Reading a nanobody interface through its substitutions

The starting design is a nanobody that sits against a mostly helical patch of a DUF4351 domain-containing protein from a Poribacteria bacterium. The target sequence may cover just one domain of that protein. Nobody has measured binding here; every structure and outcome comes from a computational prediction.

Target: MAKSMADVLREEGIKRGREEGKAQAKRENIIKLLQIRFENVPETVTQKVKRIRSLSRLNSLFEKAASIDSLDDFDE

Starting binder: QVQLQESGGGLVQAGGSLRLSCAVSGITSPPYAMYWYRQAPGKQRELVAIISKNLIEVYADSAKGRFTISRDNTKNTVYLQMDNLKPEDTAVYYCNAELNRRRYWGQGTQVTVSS

Predicted starting complex, target first:
């Protein structure tokens, strides 16, 4: 059975929403991790993280947030 | 001297549970943050969970929903409750304390999950 255009559009919307939810959760976790580790996280850093849309990039930044010795080393 | 001692590792069947402990000694105040890391053979060491002095918790994706980090500041001890263990959780687990802008590592405790 061939998919209707409506079915294709609905499936794409569900997938996009799931990916967006994962990305938002990761942005929040990165910011939270930085705030736990560093006393004063500049707003410029948190805003740059909030603008990142790639889940792959966000996963890399999460590992960096956990491992860097100084906030200056956070390459957002 | 700041020293970290992990305990509670061992061999467990898949689906089982373990509770890791890490006692911190040689300090005058609770560490700013306490961490659990793990390293499987041939892989990079990865964060499992972090807990702040104020008990704020962050988990890696692999730990969410199965592992719980906690700490007792009066004993300067951090814990990792690991439930529903999988063979993929097999690794050496390391405790780490962040204190005075320095990070101190324990020796590690082996966790082995058999299928």
């Amino acid at each position: 059975m061939a998919k209707s255009m409506a079915d294709v559009l609905r499936e794409e919307g569900i997938k996009r929403g799931r990916e967006e939810g994962k990305a938002q959760a990761k942005r929040e976790n990165i910011i939270k991790l930085l705030q736990i580790r560093f006393e004063n996280v500049p707003e410029t850093v948190t805003q740059k993280v909030k603008r990142i849309r790639s889940l792959s990039r966000l996963n890399s930044l999460f590992e960096k947030a956990a491992s860097i010795d100084s906030l200056d080393d956070f390459d957002e | 001297q700041v020293q970290l001692q992990e305990s509670g590792g061992g061999l467990v069947q898949a689906g089982g549970s373990l509770r890791l402990s890490c006692a911190v000694s040689g300090i005058t105040s609770p560490p700013y943050a306490m961490y659990w890391y793990r390293q499987a053979p041939g892989k990079q060491r990865e964060l499992v969970a972090i807990i702040s002095k104020n008990l704020i918790e962050v988990y890696a994706d692999s730990a969410k929903g199965r592992f719980t980090i906690s700490r007792d500041n009066t004993k300067n001890t951090v814990y990792l409750q690991m439930d529903n263990l999988k063979p993929e959780d097999t690794a050496v687990y390391y405790c780490n304390a962040e204190l005075n802008r320095r990070r101190y590592w324990g020796q590690g405790t082996q966790v082995t999950v058999s299928s």

Numbering is sequential along each chain, with no antibody scheme applied. The binder's CDR2 residues Ile50, Ser52, Ile56 and Val58, together with framework Leu47, cover a patch formed by the target's Lys32, Leu33, Ile36, Phe62 and Ala66. The binder's Tyr32, Tyr35 and Glu98 gather around target Arg37, while its Tyr37 and Arg103 hydrogen bond to the backbone of target Ala66. Binder Asp61 forms a salt bridge with target Lys26.

Each candidate is built from the best design so far, called the reference, and compared with it. Substitutions are always in the binder.

Should V58L+R103Y be a priority when choosing binders to make? Val58 in CDR2 rests on target Lys32 and Phe62. Arg103 in CDR3 bonds to the target's Ala66 backbone but lies near the like charge of its Arg37. No, predicted binding falls. The candidate has no reliable placement on the target, so there are no new contacts to read and neither substitution can be singled out.

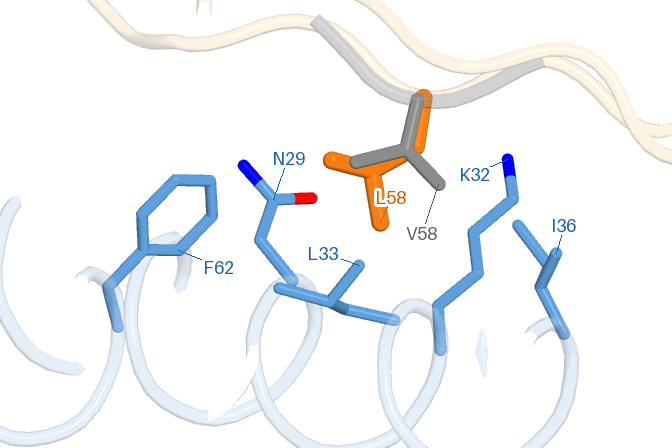
V58L with target Asn29, Lys32, Leu33, Ile36 and Phe62; close-ups show the old side chain in gray, the new in orange and target residues in blue. In every panel, a dashed line is a polar contact in that particular model; the description keeps to bonds found in a majority of the models.

Does S52R+E98K make the modelled binder stickier? Ser52 in CDR2 lies against target Ile36, and Glu98 in CDR3 forms a salt bridge with target Arg37. No, it is predicted to be far less sticky, and no dependable pose emerges. Lysine would turn an attraction to Arg37 into repulsion, and arginine may crowd Ile36. Either could be responsible.

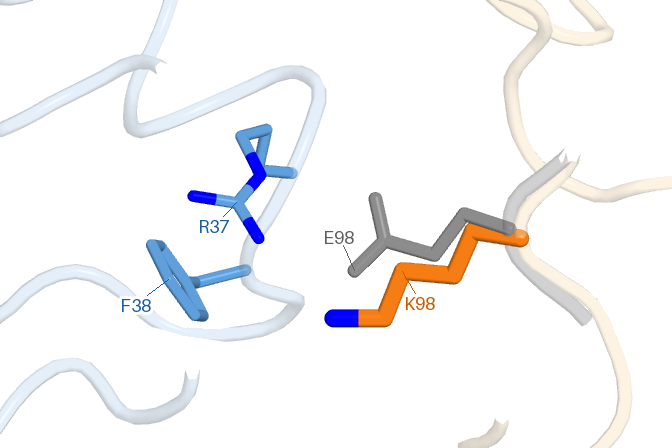
E98K overlaid on the reference's pose, with target Arg37 and Phe38.

Could N54K+E57T cost the binder some of its predicted grip? Both sites are in CDR2, where Asn54 has no lasting contact and Glu57 only grazes target Lys32. No, the modelled grip tightens, and this candidate becomes the reference. Lys54 also stays clear of the target, while Thr57 makes a backbone hydrogen bond to Lys32. Threonine favors extended strands and may steady this stretch, though the two substitutions are not tested separately.

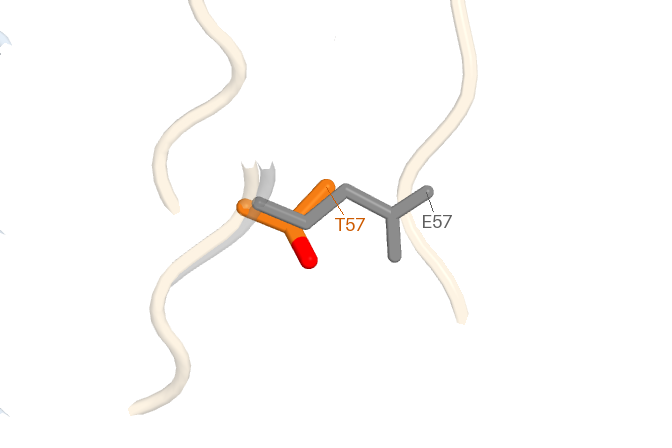
E57T, with no target residue near enough to draw.

Does Y32H compromise predicted binding? Tyr32 in CDR1 now hydrogen bonds to the backbone of target Ile36 and leans on target Arg37. It doesn't; computed binding strengthens, and His32 is carried forward. Histidine keeps both contacts and adds a hydrogen bond to the Arg37 backbone. Its smaller ring, with two nitrogens, probably fits better against the backbone groups at the end of this target helix.

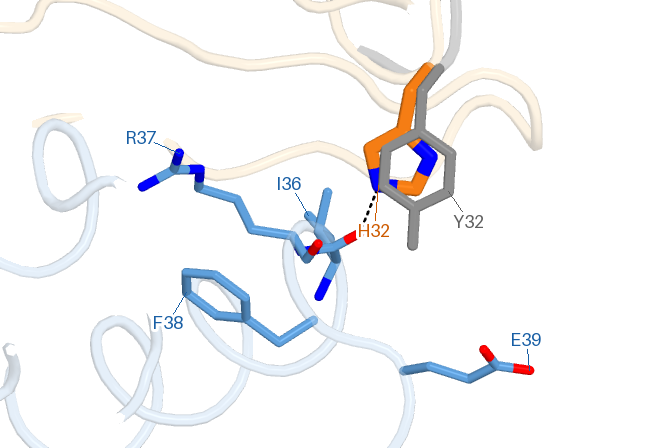
Y32H with target Ile36, Arg37, Phe38 and Glu39.

Following I56L+Y59F, how does the binder compare with the reference? In CDR2, Ile56 lies across target Lys32 and Ile36, and Tyr59 just brushes target Asn29 and Phe62. It is predicted to bind comparably, so the reference stays. Leu56 keeps Ile36 but leaves Lys32, and Phe59 remains marginal. Neither that Lys32 contact nor the tyrosine hydroxyl appears essential.

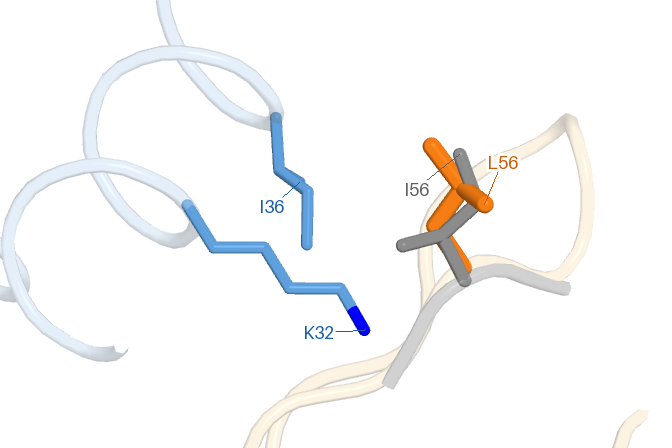
I56L with target Lys32 and Ile36.

What is the net effect of T57V+E98L? Thr57 has its backbone bond to target Lys32, and Glu98 its salt bridge with target Arg37. The prediction is a large net loss in binding. Both new side chains make only glancing contact. Binder Leu47 gains target Leu33, but the backbone bonds from binder His32 to Arg37 and binder Arg103 to Ala66 disappear. Leaving Arg37 without its acidic partner is a likely cause, although Val57 may contribute.

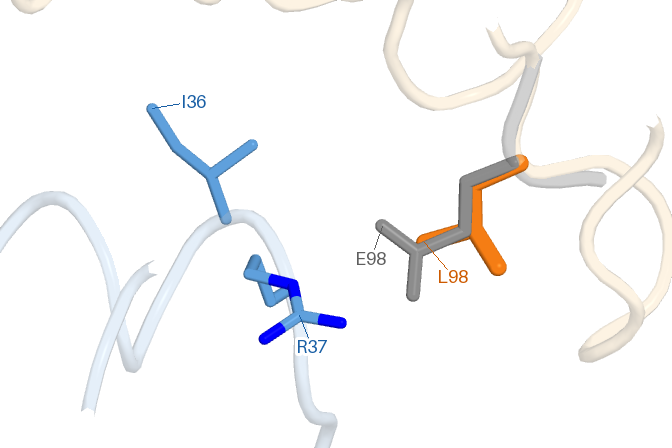
E98L with target Ile36 and Arg37, the reference overlaid on the candidate's pose.

Does I56F+R103Y deserve priority? Ile56 covers target Lys32 and Ile36, while Arg103 bonds to the target's Ala66 backbone close to its Arg37. No, predicted binding falls sharply. Phe56 keeps only Ile36, and binder Leu47 and Val58 pick up target Leu33. Tyr103 hydrogen bonds to Arg37, but binder Glu98 loses its salt bridge there. The new bond may be a poor trade for that charge pair.

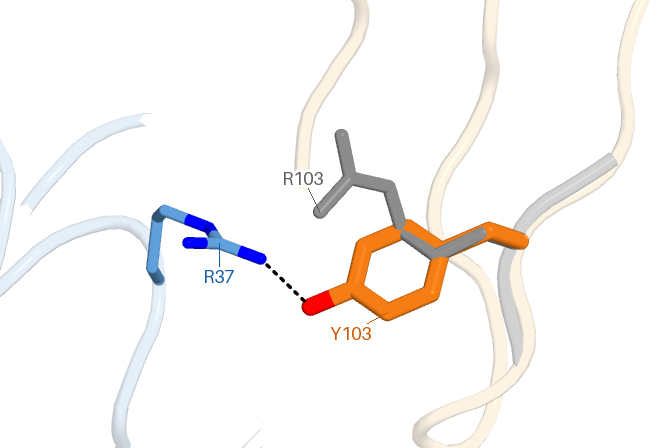
R103Y with target Arg37, the reference overlaid on the candidate's pose.

Is the binder any stickier with I56Y+R103F? The same two residues give way, Ile56 on target Lys32 and Ile36, and Arg103 at the target's Ala66 backbone. No, the modelled binder is less sticky. Tyr56 touches Ile36 alone, and Phe103 settles against target Arg37 and Ser67 with no side-chain hydrogen bond to offer. Since Leu56 also left Lys32 without evident cost, suspicion falls on the ring's bulk at 56 or the missing arginine at 103.

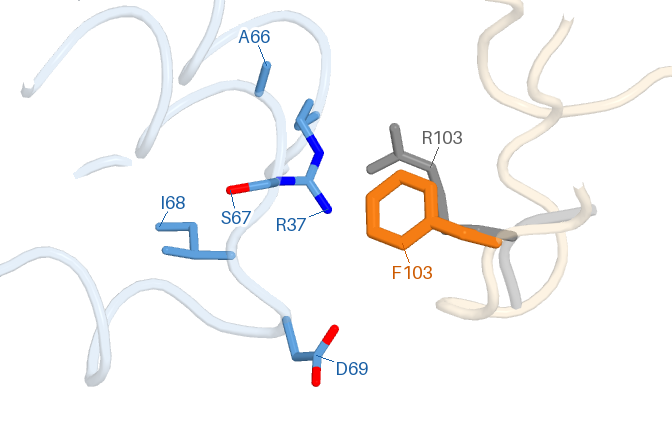
R103F with target Arg37, Ala66, Ser67, Ile68 and Asp69.

Could I50L+R103S loosen the grip? Ile50 in CDR2 sits on target Leu33 and Ile36, and Arg103 reaches the target's Ala66 backbone. Yes, the predicted grip loosens greatly. Leu50 retains both hydrophobic partners, but Ser103 makes no lasting contact, and binder His32 loses its bond to the target's Arg37 backbone. Serine is probably too short, though leucine's different branching could also matter.

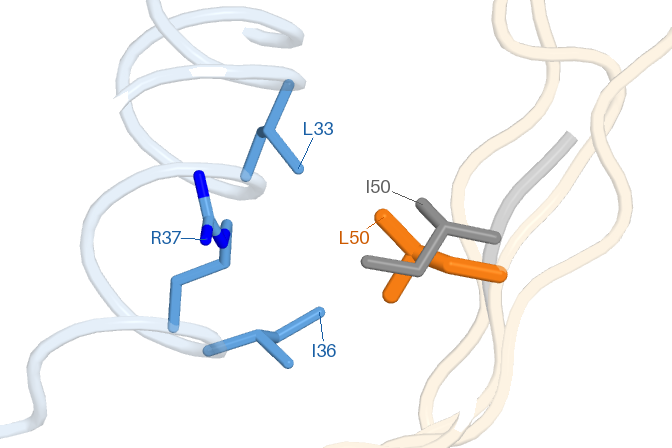
I50L with target Leu33, Ile36 and Arg37.

Is binding compromised by Y59Q? Tyr59 only skims target Asn29 and Phe62. No, predicted binding is intact, and with no gain the reference is kept. Gln59 skims the same pair. Swapping a ring for a polar amide changes little, presumably because this side chain lies at the rim.

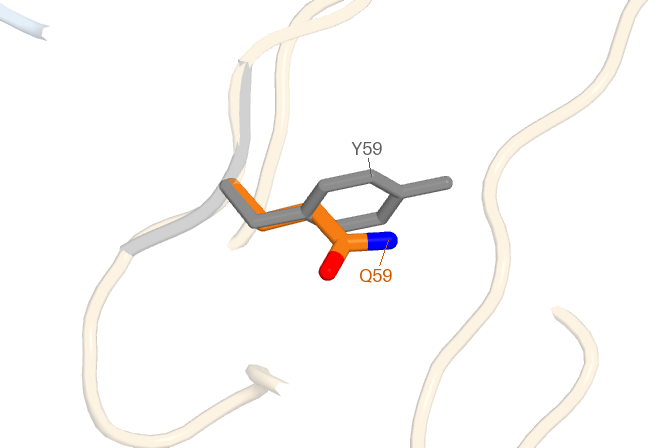
Y59Q, with no target residue within drawing range.

How does I50W+V58W compare with the reference? Ile50 contacts target Leu33 and Ile36, and Val58 now contacts target Asn29, Lys32 and Phe62. It is predicted to bind far worse, with no trustworthy pose. Two tryptophans are probably more than this closely packed patch can hold, so added hydrophobic surface need not help.

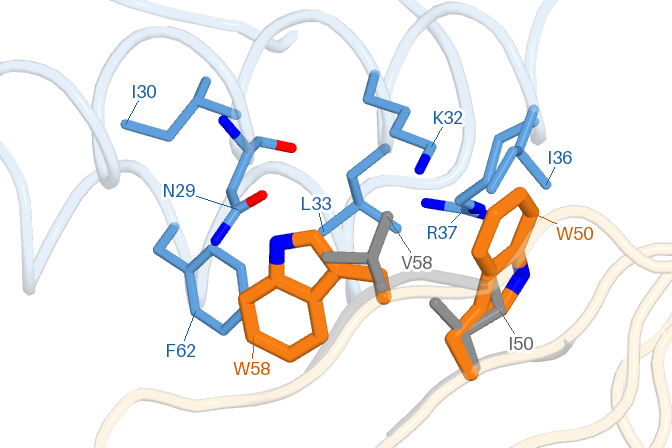
V58W and I50W overlaid on the reference's pose, with target Asn29, Ile30, Lys32, Leu33, Ile36, Arg37 and Phe62.

What does S52M do to binding overall? Ser52 is a small residue set against target Ile36. The result is a large net loss in computed binding. Met52 still touches Ile36, but other binder residues lose hold of the target: His32 of the Arg37 backbone, Ile56 of Lys32 and Val58 of Asn29. With just one substitution the cause is clear, and the likely mechanism is a longer side chain wedging the surfaces apart.

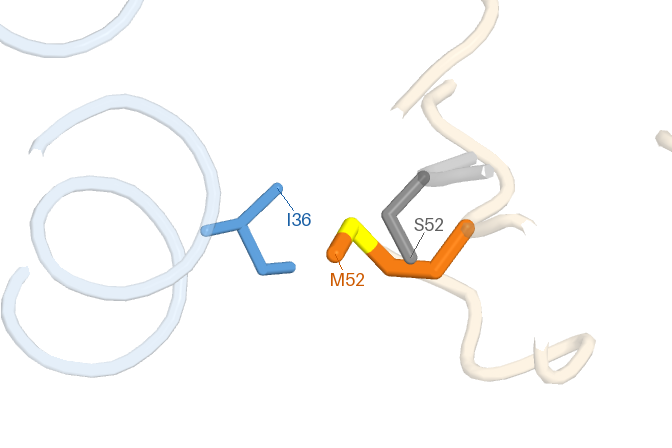
S52M with target Ile36.

Should V58Y move up the list of binders to make? Val58 nestles among target Asn29, Lys32 and Phe62. No, predicted binding drops steeply. Tyr58 keeps only Asn29, while binder Leu47, Ser52 and Ile56 come away from target Ala66, Ile36 and Lys32, respectively. The ring seems too big for the space that valine fills, disturbing the surrounding interface.

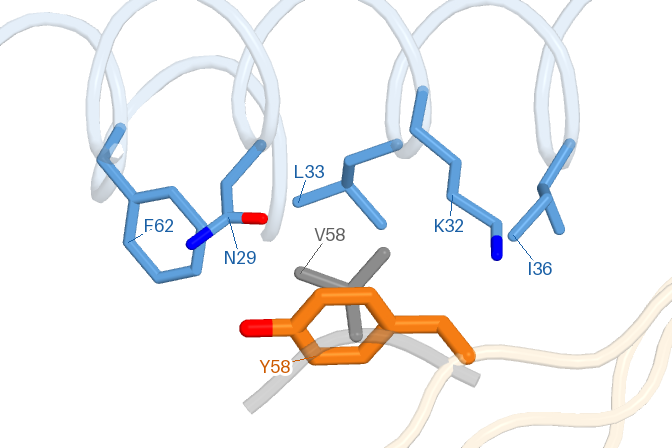
V58Y with target Asn29, Lys32, Leu33, Ile36 and Phe62.

Does S52E+Y59S make for a stickier binder? Ser52 meets target Ile36, and Tyr59 lightly touches target Asn29 and Phe62. No, it is expected to be much less sticky. The new residues keep the same partners, so contacts alone do not explain the drop. Position 59 has tolerated other replacements, which points toward Glu52, a larger and charged side chain beside a hydrophobic one.

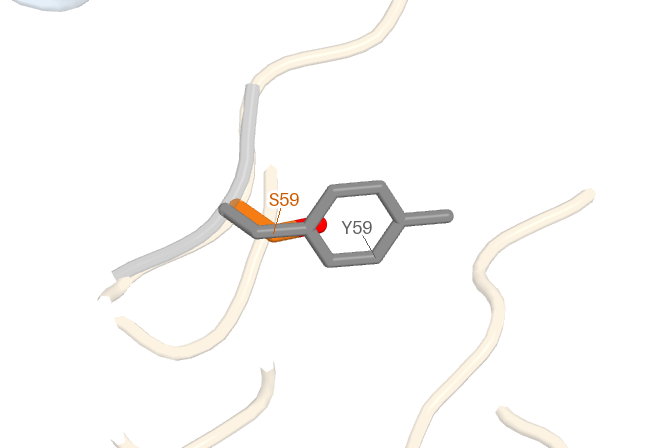
Y59S, with no target residue close enough to appear.

Might Y35L+L99I weaken the grip? Tyr35 in CDR1 hydrogen bonds to target Arg37, while Leu99 in CDR3 has no regular contact. No, the predicted grip tightens, and this candidate becomes the reference. Neither new residue steadily touches the target. Instead, binder Leu47 gains target Leu33, and binder Ile50 and Glu98 both pack against target Arg37. Hydrogen bonds go, including those from binder His32 to target Ile36, Thr57 to Lys32 and Arg103 to Ala66. Removing the tyrosine may let the surfaces settle closer, but Ile99 could share the credit.

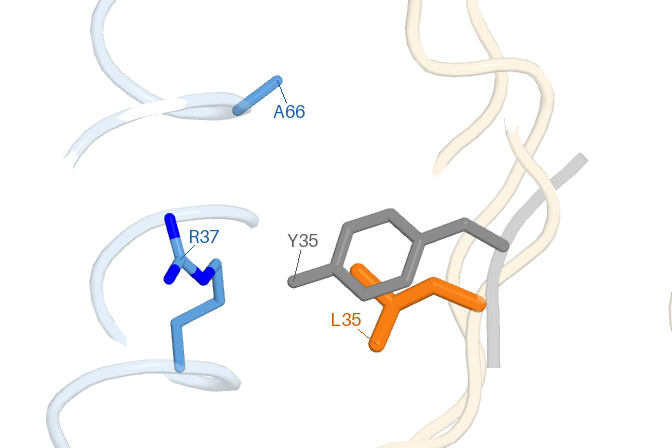
Y35L with target Arg37 and Ala66.

Does A33R+E98Q compromise binding? Ala33 in CDR1 hardly reaches target Ile36, while Glu98 both packs and pairs with target Arg37. Yes, predicted binding is severely compromised. Arg33 lies on Ile36 and Arg37, bonds to the Ile36 backbone and forms a salt bridge with target Glu39. Binder Thr57, Tyr59 and Arg103 also gain polar contacts, the last with target Asp69. Yet Gln98 only grazes Arg37, binder His32 lets go of it, and binder Ser52 leaves Ile36. The new contacts apparently cannot replace the arrangement around Arg37.

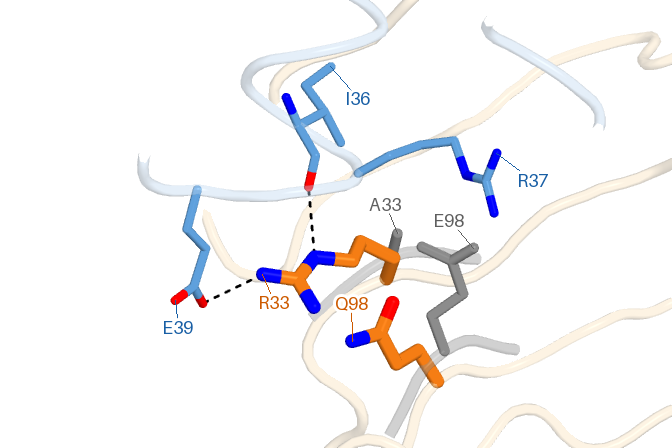
A33R and E98Q with target Ile36, Arg37 and Glu39.

Where does V58A+R103Q leave the binder relative to the reference? Val58 contacts target Asn29, Lys32 and Phe62, while Arg103 now merely sits near target Arg37. It is predicted to bind far worse. Ala58 keeps only Lys32, and Gln103 brushes target Arg37 and Asp69. Backbone bonds from binder Thr57 and Tyr59 to target Lys32 and Asn29 appear but do not compensate. Alanine probably underfills the space beside Phe62, and losing Arg103 may add to the cost.

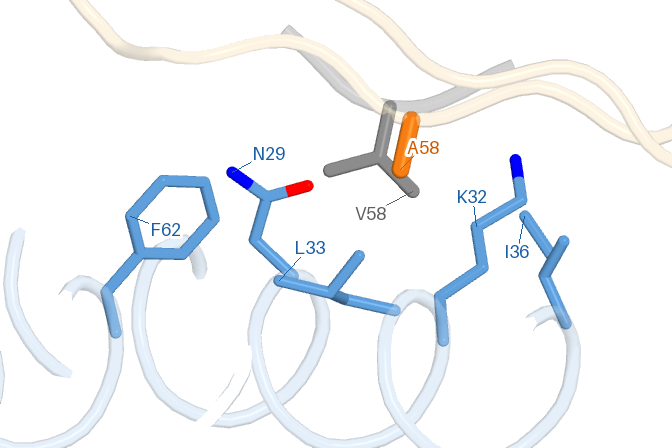
V58A with target Asn29, Lys32, Leu33, Ile36 and Phe62.

What is the net effect of S29F+I56S? Ser29 in CDR1 has no steady partner, and Ile56 lies on target Lys32 and Ile36. No net effect is predicted, and the reference stands. Phe29 stays off the target. Ser56 hydrogen bonds to Lys32 and binder Thr57 regains its backbone bond there, while binder His32 stops packing on target Arg37. Polar contacts may be offsetting the lost packing.

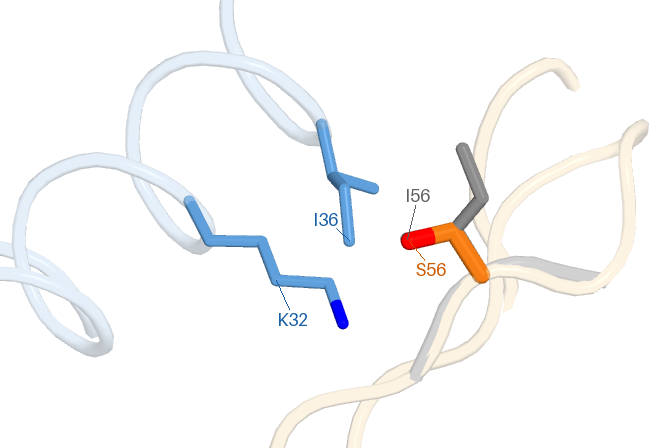
I56S with target Lys32 and Ile36.

Is R103Y alone worth prioritizing? Arg103 sits close to the like charge of target Arg37. No, predicted binding falls. Tyr103 bonds to the Arg37 backbone, but binder His32 and Ile50 both lose Arg37, with His32 bonding to the target's Ile36 backbone instead. Tyrosine seems to disrupt better contacts. Arginine may also benefit from the target's nearby acidic Asp69, which would fit the losses with every replacement tried here.

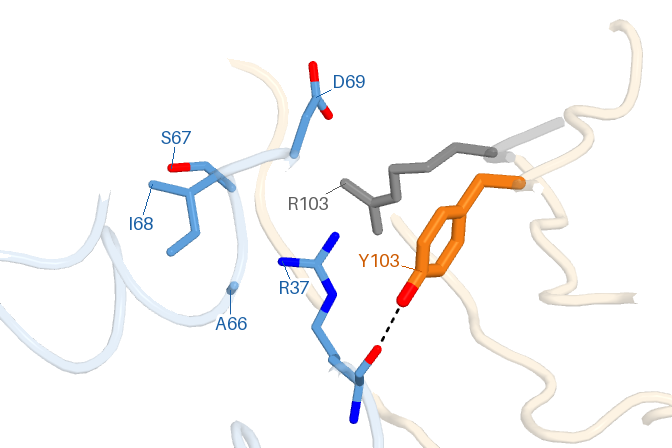
R103Y with target Arg37, Ala66, Ser67, Ile68 and Asp69.

The best design overall carries Y32H+Y35L+N54K+E57T+L99I. It is predicted to bind far better than the starting design, and its interface is modelled with confidence.

Final binder: QVQLQESGGGLVQAGGSLRLSCAVSGITSPPHAMLWYRQAPGKQRELVAIISKKLITVYADSAKGRFTISRDNTKNTVYLQMDNLKPEDTAVYYCNAEINRRRYWGQGTQVTVSS

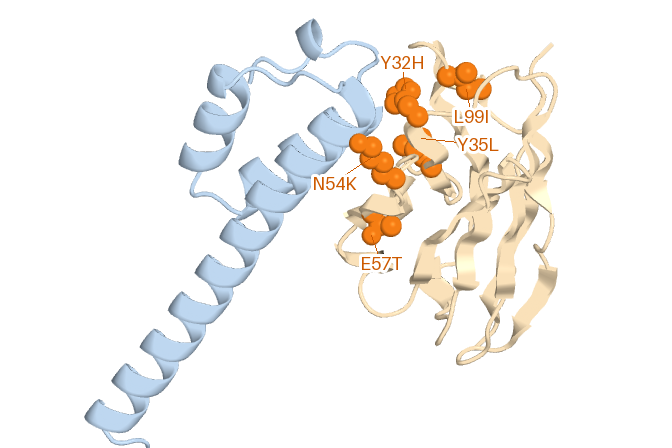
The final complex, with the target in pale blue, the binder in pale orange and side chains that differ from the start as orange spheres.

For this target, the predictions favor a binder that surrounds Arg37. That means an acid at binder position 98 for the salt bridge, histidine at 32 for packing and a backbone bond, and Ile50 alongside. Every candidate lacking Glu98 fares far worse, although each has a second substitution. Leu35 with Ile99 is favored as a pair, and Arg103 is worth keeping despite its charge.

The target's Leu33, Ile36 and Phe62 call for modest, closely fitting side chains: binder Leu47, Ile50, Val58 and a small Ser52. Binder Tyr37 and Asp61 retain their links to target Ala66 and Lys26, though neither is varied. Lys54 with Thr57 is also favored, and there is some freedom at binder positions 29, 56 and 59. The predictions argue against enlarging 52, putting bulky rings at 50 or 58, shrinking 58, or trading the contacts around Arg37 for new ones elsewhere.